# Side-chain changes in a nanobody against a Desulfobacula outer membrane protein

The target was predicted outer membrane protein A from Desulfobacula, possibly a single domain of it.

Target sequence: MIQKTALLVWVAFLVSTSFLWADEVRFQTTSDEMVKELTRPPVKYRSFTSKKRTIAVAERINNKMEKTIVVVDENLDVPKLKIRIEFDYDSSALKKSSYTLLKEVGTALMSNAIKDKTIMINGHTDSDGTQAYNLKLSFDRADSVKAYLIAAFNLPENKLQIRGYGELLPLKPNTSTDNKQINRRVEFEIVNR

Starting nanobody, numbered sequentially along the chain: QVQLVESGGGLVQAGGSLRLSCAASGSSISGAHMGWYRQAPGKERELVAAIMPYDITFYADSVKGRFTISRDNAKNTVYLQMNSLKPEDTAVYYCNFYGKIYSGSDSYWVSYWGKGTPVTVSS

Co-folded model of the target and the binder:
Amino acid sequence: MIQKTALLVWVAFLVSTSFLWADEVRFQTTSDEMVKELTRPPVKYRSFTSKKRTIAVAERINNKMEKTIVVVDENLDVPKLKIRIEFDYDSSALKKSSYTLLKEVGTALMSNAIKDKTIMINGHTDSDGTQAYNLKLSFDRADSVKAYLIAAFNLPENKLQIRGYGELLPLKPNTSTDNKQINRRVEFEIVNR
Amino acid sequence: QVQLVESGGGLVQAGGSLRLSCAASGSSISGAHMGWYRQAPGKERELVAAIMPYDITFYADSVKGRFTISRDNAKNTVYLQMNSLKPEDTAVYYCNFYGKIYSGSDSYWVSYWGKGTPVTVSS
Repeated sequence: MIQKTALLVWVAFLVSTSFLWADEVRFQTTSDEMVKELTRPPVKYRSFTSKKRTIAVAERINNKMEKTIVVVDENLDVPKLKIRIEFDYDSSALKKSSYTLLKEVGTALMSNAIKDKTIMINGHTDSDGTQAYNLKLSFDRADSVKAYLIAAFNLPENKLQIRGYGELLPLKPNTSTDNKQINRRVEFEIVNR
Repeated sequence: QVQLVESGGGLVQAGGSLRLSCAASGSSISGAHMGWYRQAPGKERELVAAIMPYDITFYADSVKGRFTISRDNAKNTVYLQMNSLKPEDTAVYYCNFYGKIYSGSDSYWVSYWGKGTPVTVSS
């Protein structure tokens, strides 16, 4: 009885200490942080495992949503803003609470360091629903963010591109409500550095 | 197809007030990003004020505290109240509708513009 209890305690402790692969996700909240992130150099990590993946994404081609293929190198840490933009449930309509974060994003995009760059807006979902549904939802969410930034900051149409990743590039396992909330996000990156 | 008709422009002396109206037809403004832009001779068109869903508003620095954008969804109309007008406010004022349009299962964001209403502020 006592040995089984002690073993369970030790097993739980080892599992807790081995949870390092679930790295803390950093979300930017200020325009200064956002400029700093977007202007840093990319970092290539050595790894014992291949980290290149082919992912089907949604992009705008000829004013329509089309599926395309991108290659993601997970050993390459590319500068990306991670913004927790809130939407109504199962919707691409922005919540009022997203106003402050998007104002910071727009301020960052108008900075001297970023103003001449083309920006990709990447939509991401959790795993609830089908992959096809989530591909469209993520695309429509990115499009709503683009529309807001254009209208609020008078940005040129061609400064902002959109891509929907659906559920295929999670930051955390889709195994808890908290993790799913982390995966429901919008990311920003420079297209042509 | 959305149509926008601006009205309320004209000649006013510095320090005066005008109220611009933009009546929209063909789509509801309630879900759209509505805006007022202006263009003075020899200058680029610039954003003056915008109103978003939830009545979230934005203003150019040059008009903050003097201009107020508002809307009446029941009348499908956007307003710009312009107070303490200055000669620098002289321009043609344009209403903009920026909204999502559906075509089958697809959707896309599109801009529609009014013809403009001239405003002249004399010193």

All structures and effects on binding were computed, not measured.

1. Changing F to L at position 58, in CDR2, likely made the nanobody a far looser binder than its parent, the best design so far. F58 had rested against target Y148 and A152, whereas the variant could not be placed reliably on the target. Hydrophobicity alone was apparently insufficient here, and F58 stayed.

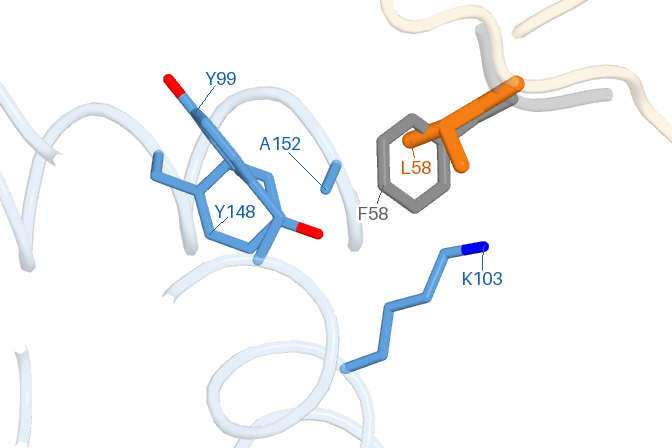
F to L at position 58 near target Y148 and A152, with the old side chain in gray, the new in orange and target residues in blue. Dashes in these pictures mark polar contacts in a single prediction; the text follows the consensus of the predictions, so the two can differ.

2. The predicted verdict on H to T at position 33, in CDR1, was much worse. H33 had lain against target helix residues A147, Y148 and A151, and with threonine no dependable binding mode emerged. A short, branched side chain may have been unable to cover this patch, and the parent was retained.

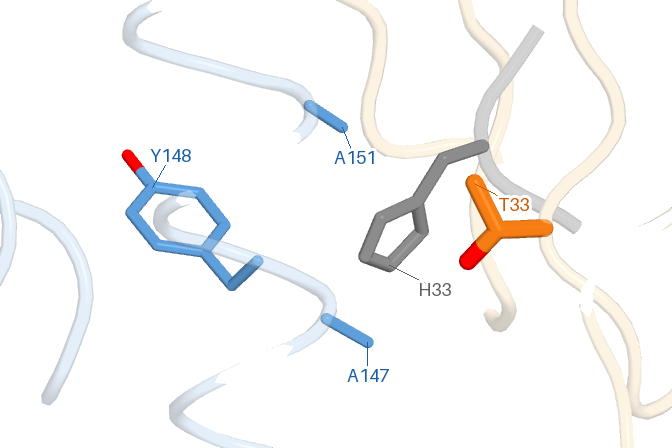
H to T at position 33, beside target A147, Y148 and A151.

3. Four changes were tried together: F to I at position 58 and, in CDR3, Y to I at 98, S to D at 107 and W to M at 109; modelled binding dropped sharply. Besides the contacts of F58, the parent had set Y98 against target A147 and I150, and W109 against target D143, S144 and A147, while S107 only grazed the surface. The variant had no convincing placement and was discarded. Removing three aromatic rings plausibly cost much of the contact surface, but no single change could be blamed.

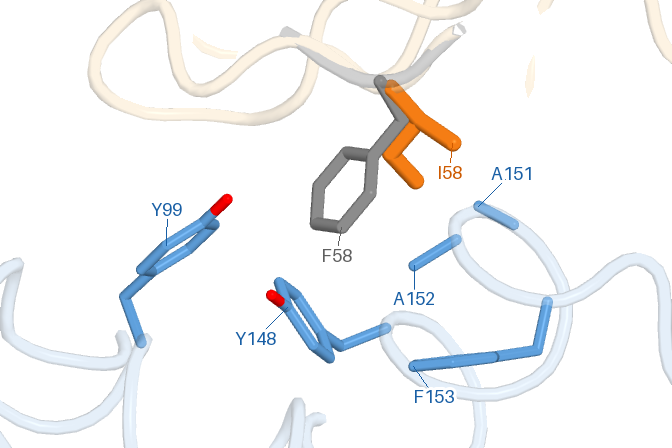
F to I at position 58, with the variant laid onto the parent's pose near target Y148, A152 and F153.

4. H to W at position 33 was flagged as probably binding far more loosely than the parent. The histidine's fit against target A147, Y148 and A151 gave way to an uncertain complex. Tryptophan's double ring may have been too bulky for the site, and H33 remained.

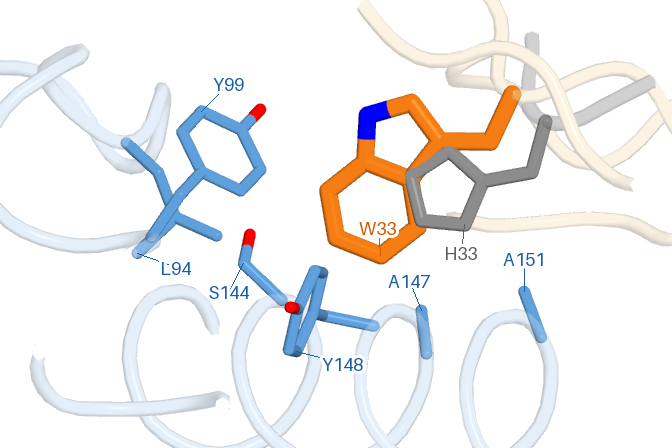
H to W at position 33, among target Y99, A147, Y148 and A151.

5. Predicted affinity following F to Y at position 58 turned out higher. The ring still met target Y148 and A152, but now also reached K103 and formed a hydrogen bond with Y148. The added hydroxyl seemed to suit a partly polar site. This variant became the parent.

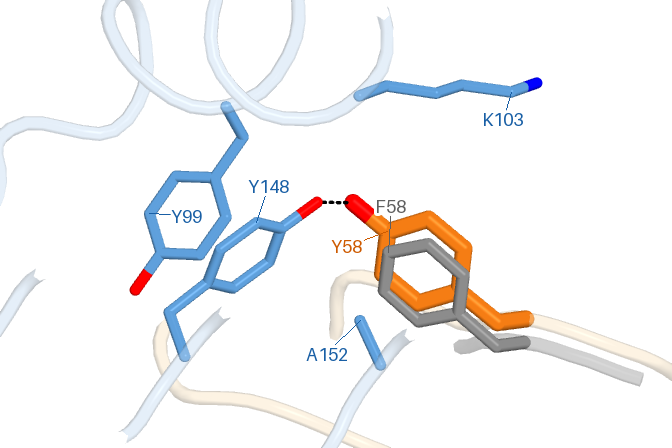
F to Y at position 58, beside target K103, Y148 and A152.

6. H to Y at position 33 likely made a tighter binder, and was carried forward. In the current parent H33 touched target Y148 and A151, and tyrosine extended this to A147. Together with the threonine and tryptophan results, this suggested that a single six-membered ring suited the available space.

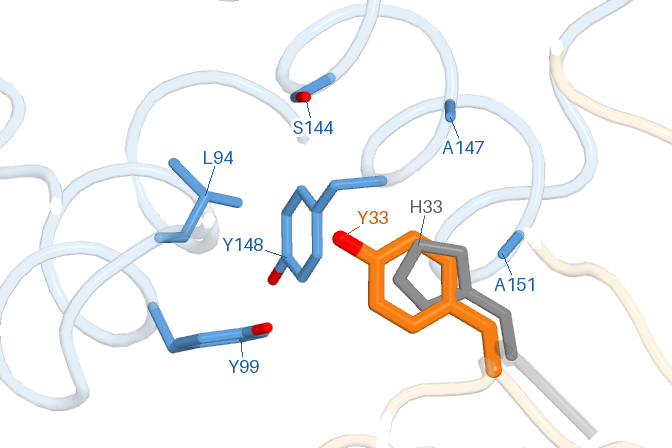
H to Y at position 33, near target S144, A147, Y148 and A151.

7. In short, K to S at position 100, in CDR3, was predicted to be much worse. The lysine had hydrogen-bonded to target loop residue S92, whereas serine, presumably too short, made no lasting contact. A backbone hydrogen bond from binder S105 to target K136 also disappeared. K100 was kept.

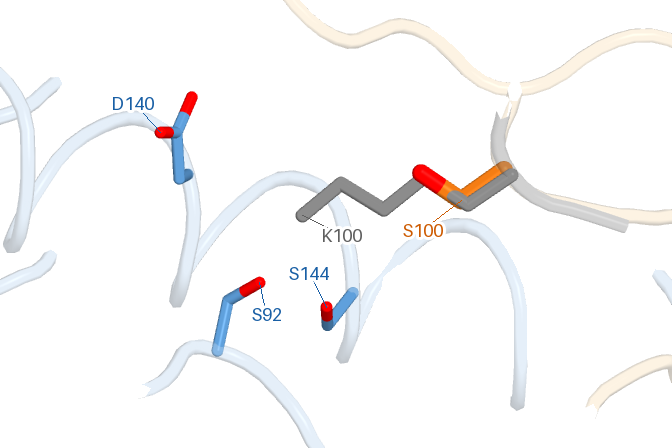
K to S at position 100, with target S92, D140 and S144.

8. When Y to N at position 58 was tried, modelled binding rose. Asparagine gave up the ring's packing against target K103, Y148 and A152 and its hydrogen bond to Y148, and instead hydrogen-bonded to the backbone of A152. Since both tyrosine and asparagine helped and leucine did not, a well-placed polar group appeared to matter more than bulk. N58 entered the parent.

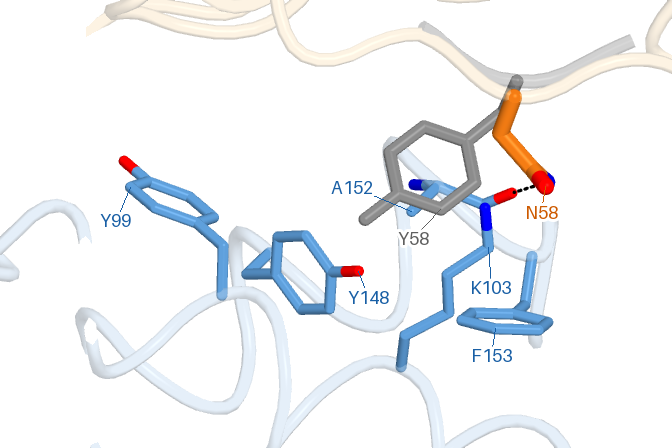
Y to N at position 58, beside target K103, Y148 and A152.

9. Y to R at position 98 was probably indistinguishable from the parent in binding. Arginine preserved the contacts with target A147 and I150 and added a salt bridge to E157. The cost of stripping water from the charges may have offset their attraction. The parent kept Y98.

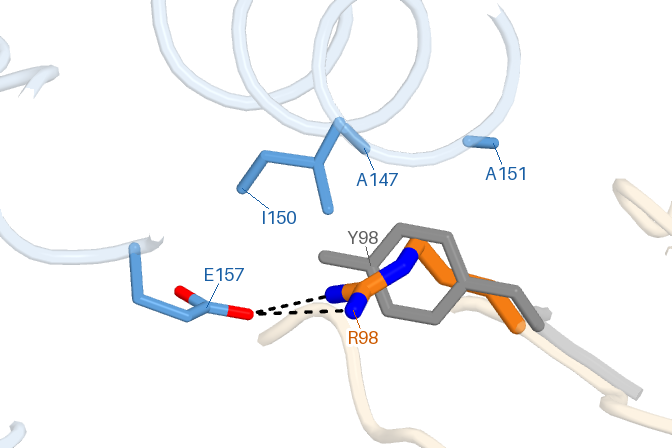
Y to R at position 98, near target A147, I150 and E157.

10. Computed affinity after Y to M at position 54, in CDR2, came out lower. Both side chains lay against target K96 and Y99, and binder I56 even gained a contact with K96. The contacts did not explain the loss, although a rigid ring may have fitted better than a flexible chain. Y54 stayed.

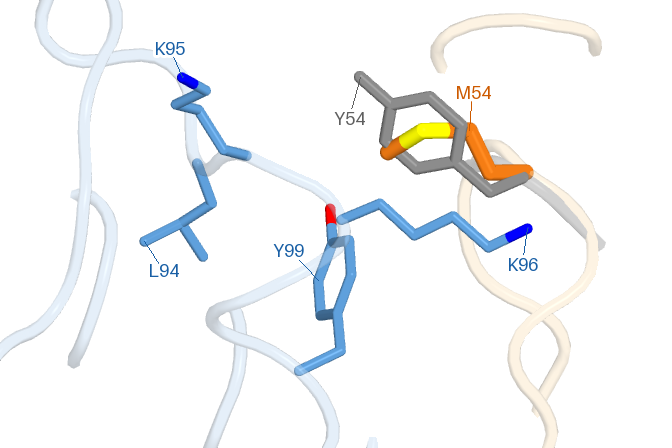
Y to M at position 54, beside target K95, K96 and Y99.

11. D to G at position 106, in CDR3, likely left binding neither tighter nor looser, and was not adopted. Neither residue engaged the target consistently. The backbone hydrogen bond from binder S105 to target K136 was lost without evident cost, suggesting that the penalty in variant 7 arose mainly from losing the lysine itself.

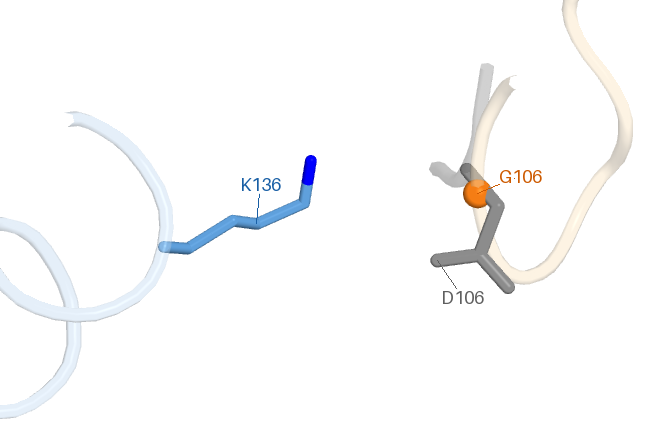
D to G at position 106, with target K136.

12. The combination of Y to R at position 33, T to D at 57, Y to F at 98 and Y to F at 108 was, by prediction, much worse. In the parent, Y33 and Y98 had together covered target A147, Y148, I150 and A151, while T57 and Y108 only brushed target K103 and N63, respectively. No trustworthy complex emerged, and the variant was dropped. A charge against the largely nonpolar patch facing position 33 was one possible cause, though the changes were not separated.

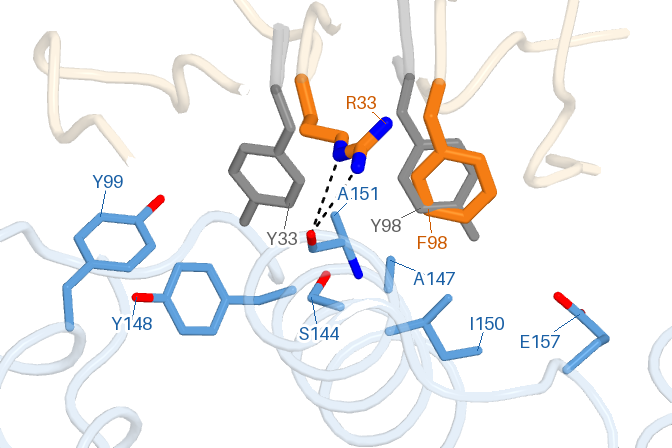
Y to R at position 33 and Y to F at position 98, near target A147, Y148, I150 and A151.

13. Y to R at position 54 was tried, and modelled binding fell. Arginine traded the ring's contacts with target K96 and Y99 for a salt bridge to D88. Binder L47 and I56 gained contacts with target A152 and K96, respectively, but the hydrogen bonds from K100 to target S92 and from S105 to target K136 were lost. As with methionine, the ring seemed hard to replace, and it was retained.

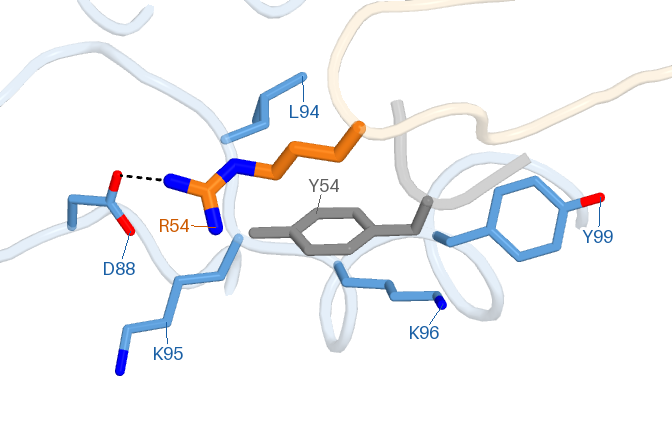
Y to R at position 54, with target D88, K96 and Y99.

14. A variant with M to F at position 52, I to V at 56, Y to R at 98 and Y to G at 108 registered as probably tighter than the parent, and replaced it. In CDR2, F52 kept the methionine's contacts with target Y99, Y148, A151 and A152, and V56 still met Y99. R98 retained target A147, lost I150 and formed a salt bridge with E157. The glancing contact at position 108 moved from target N63 to D143, and binder S107 gained hydrogen bonds to target K136 and D140. Phenylalanine may have filled its site better, or glycine may have let CDR3 settle, but only the arginine had been tried alone, with a neutral result.

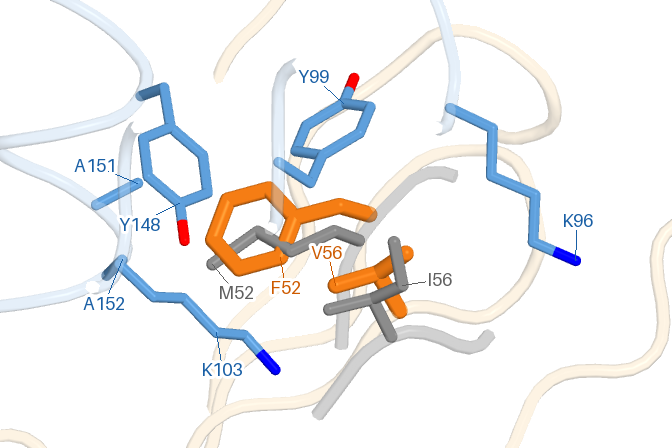
M to F at position 52 and I to V at position 56, among target Y99, Y148, A151 and A152.

15. Predicted affinity following P to I at position 53, in CDR2, was far lower. Both residues merely skimmed target Y99, so the contacts offered no explanation. Proline may have held the loop in a shape that presented its neighbours F52 and Y54, and it was kept.

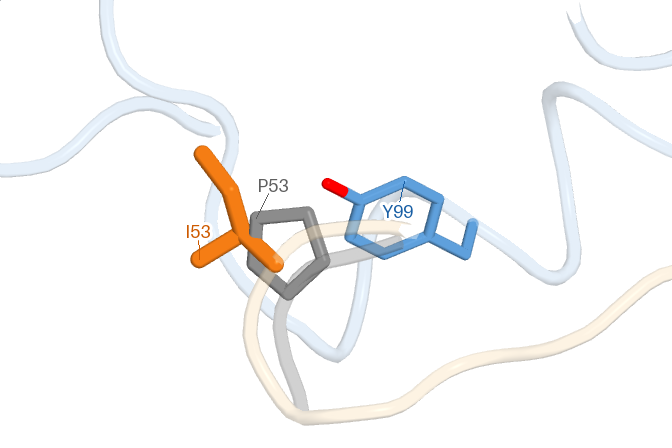
P to I at position 53, near target Y99.

16. F to I at position 52 likely made a far looser binder, and the parent stood. F52 had nestled among target Y99, Y148, A151 and A152, whereas the variant's position on the target was uncertain. Because methionine had also served here, isoleucine's shorter reach or its branching near the backbone seemed a likelier cause than the missing ring alone.

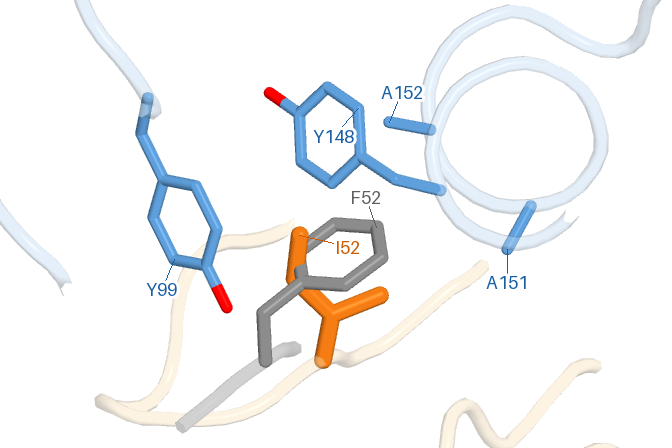
F to I at position 52, among target Y99, Y148, A151 and A152.

The best design overall was variant 14, which had a confidently modelled interface and was predicted to bind far better than the starting nanobody. It differed from the start by carrying Y33, F52, V56, N58, R98 and G108.

Final sequence: QVQLVESGGGLVQAGGSLRLSCAASGSSISGAYMGWYRQAPGKERELVAAIFPYDVTNYADSVKGRFTISRDNAKNTVYLQMNSLKPEDTAVYYCNFRGKIYSGSDSGWVSYWGKGTPVTVSS

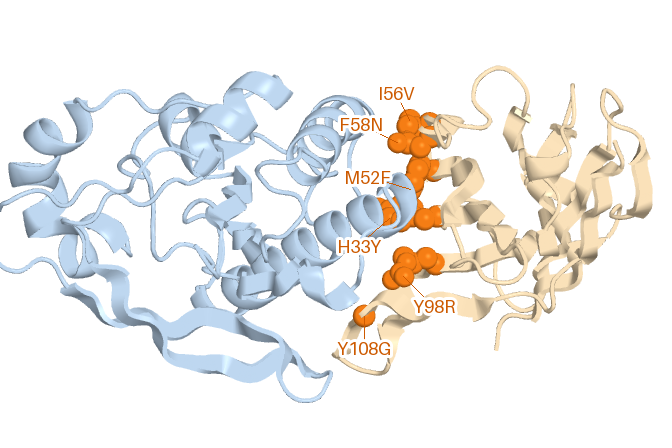
The whole final complex, with the target in pale blue, the binder in pale orange and side chains that differ from the start as orange spheres.

The predictions favored a binder that covered the target's helical surface from D143 to A152, together with nearby K96 and Y99, using closely fitted aromatic side chains. These were tyrosines at binder positions 33 and 54, phenylalanine at 52, where methionine also served, and tryptophan at 109, which was never changed alone. Around this core they favored a polar residue at 58, preferably asparagine, although in the final complex it touched target A152 without the earlier hydrogen bond. They also favored keeping K100 within reach of target S92, and proline at 53. V56, R98 and G108 arrived together with F52, so their individual benefits remained unproven.

The changes to avoid were threonine or tryptophan at 33, isoleucine at 52 or 53, methionine or arginine at 54, leucine at 58 and serine at 100. Neither single change that added a salt bridge improved predicted binding, which suggested that this surface rewarded fit and well-placed hydrogen bonds more than additional charge pairs.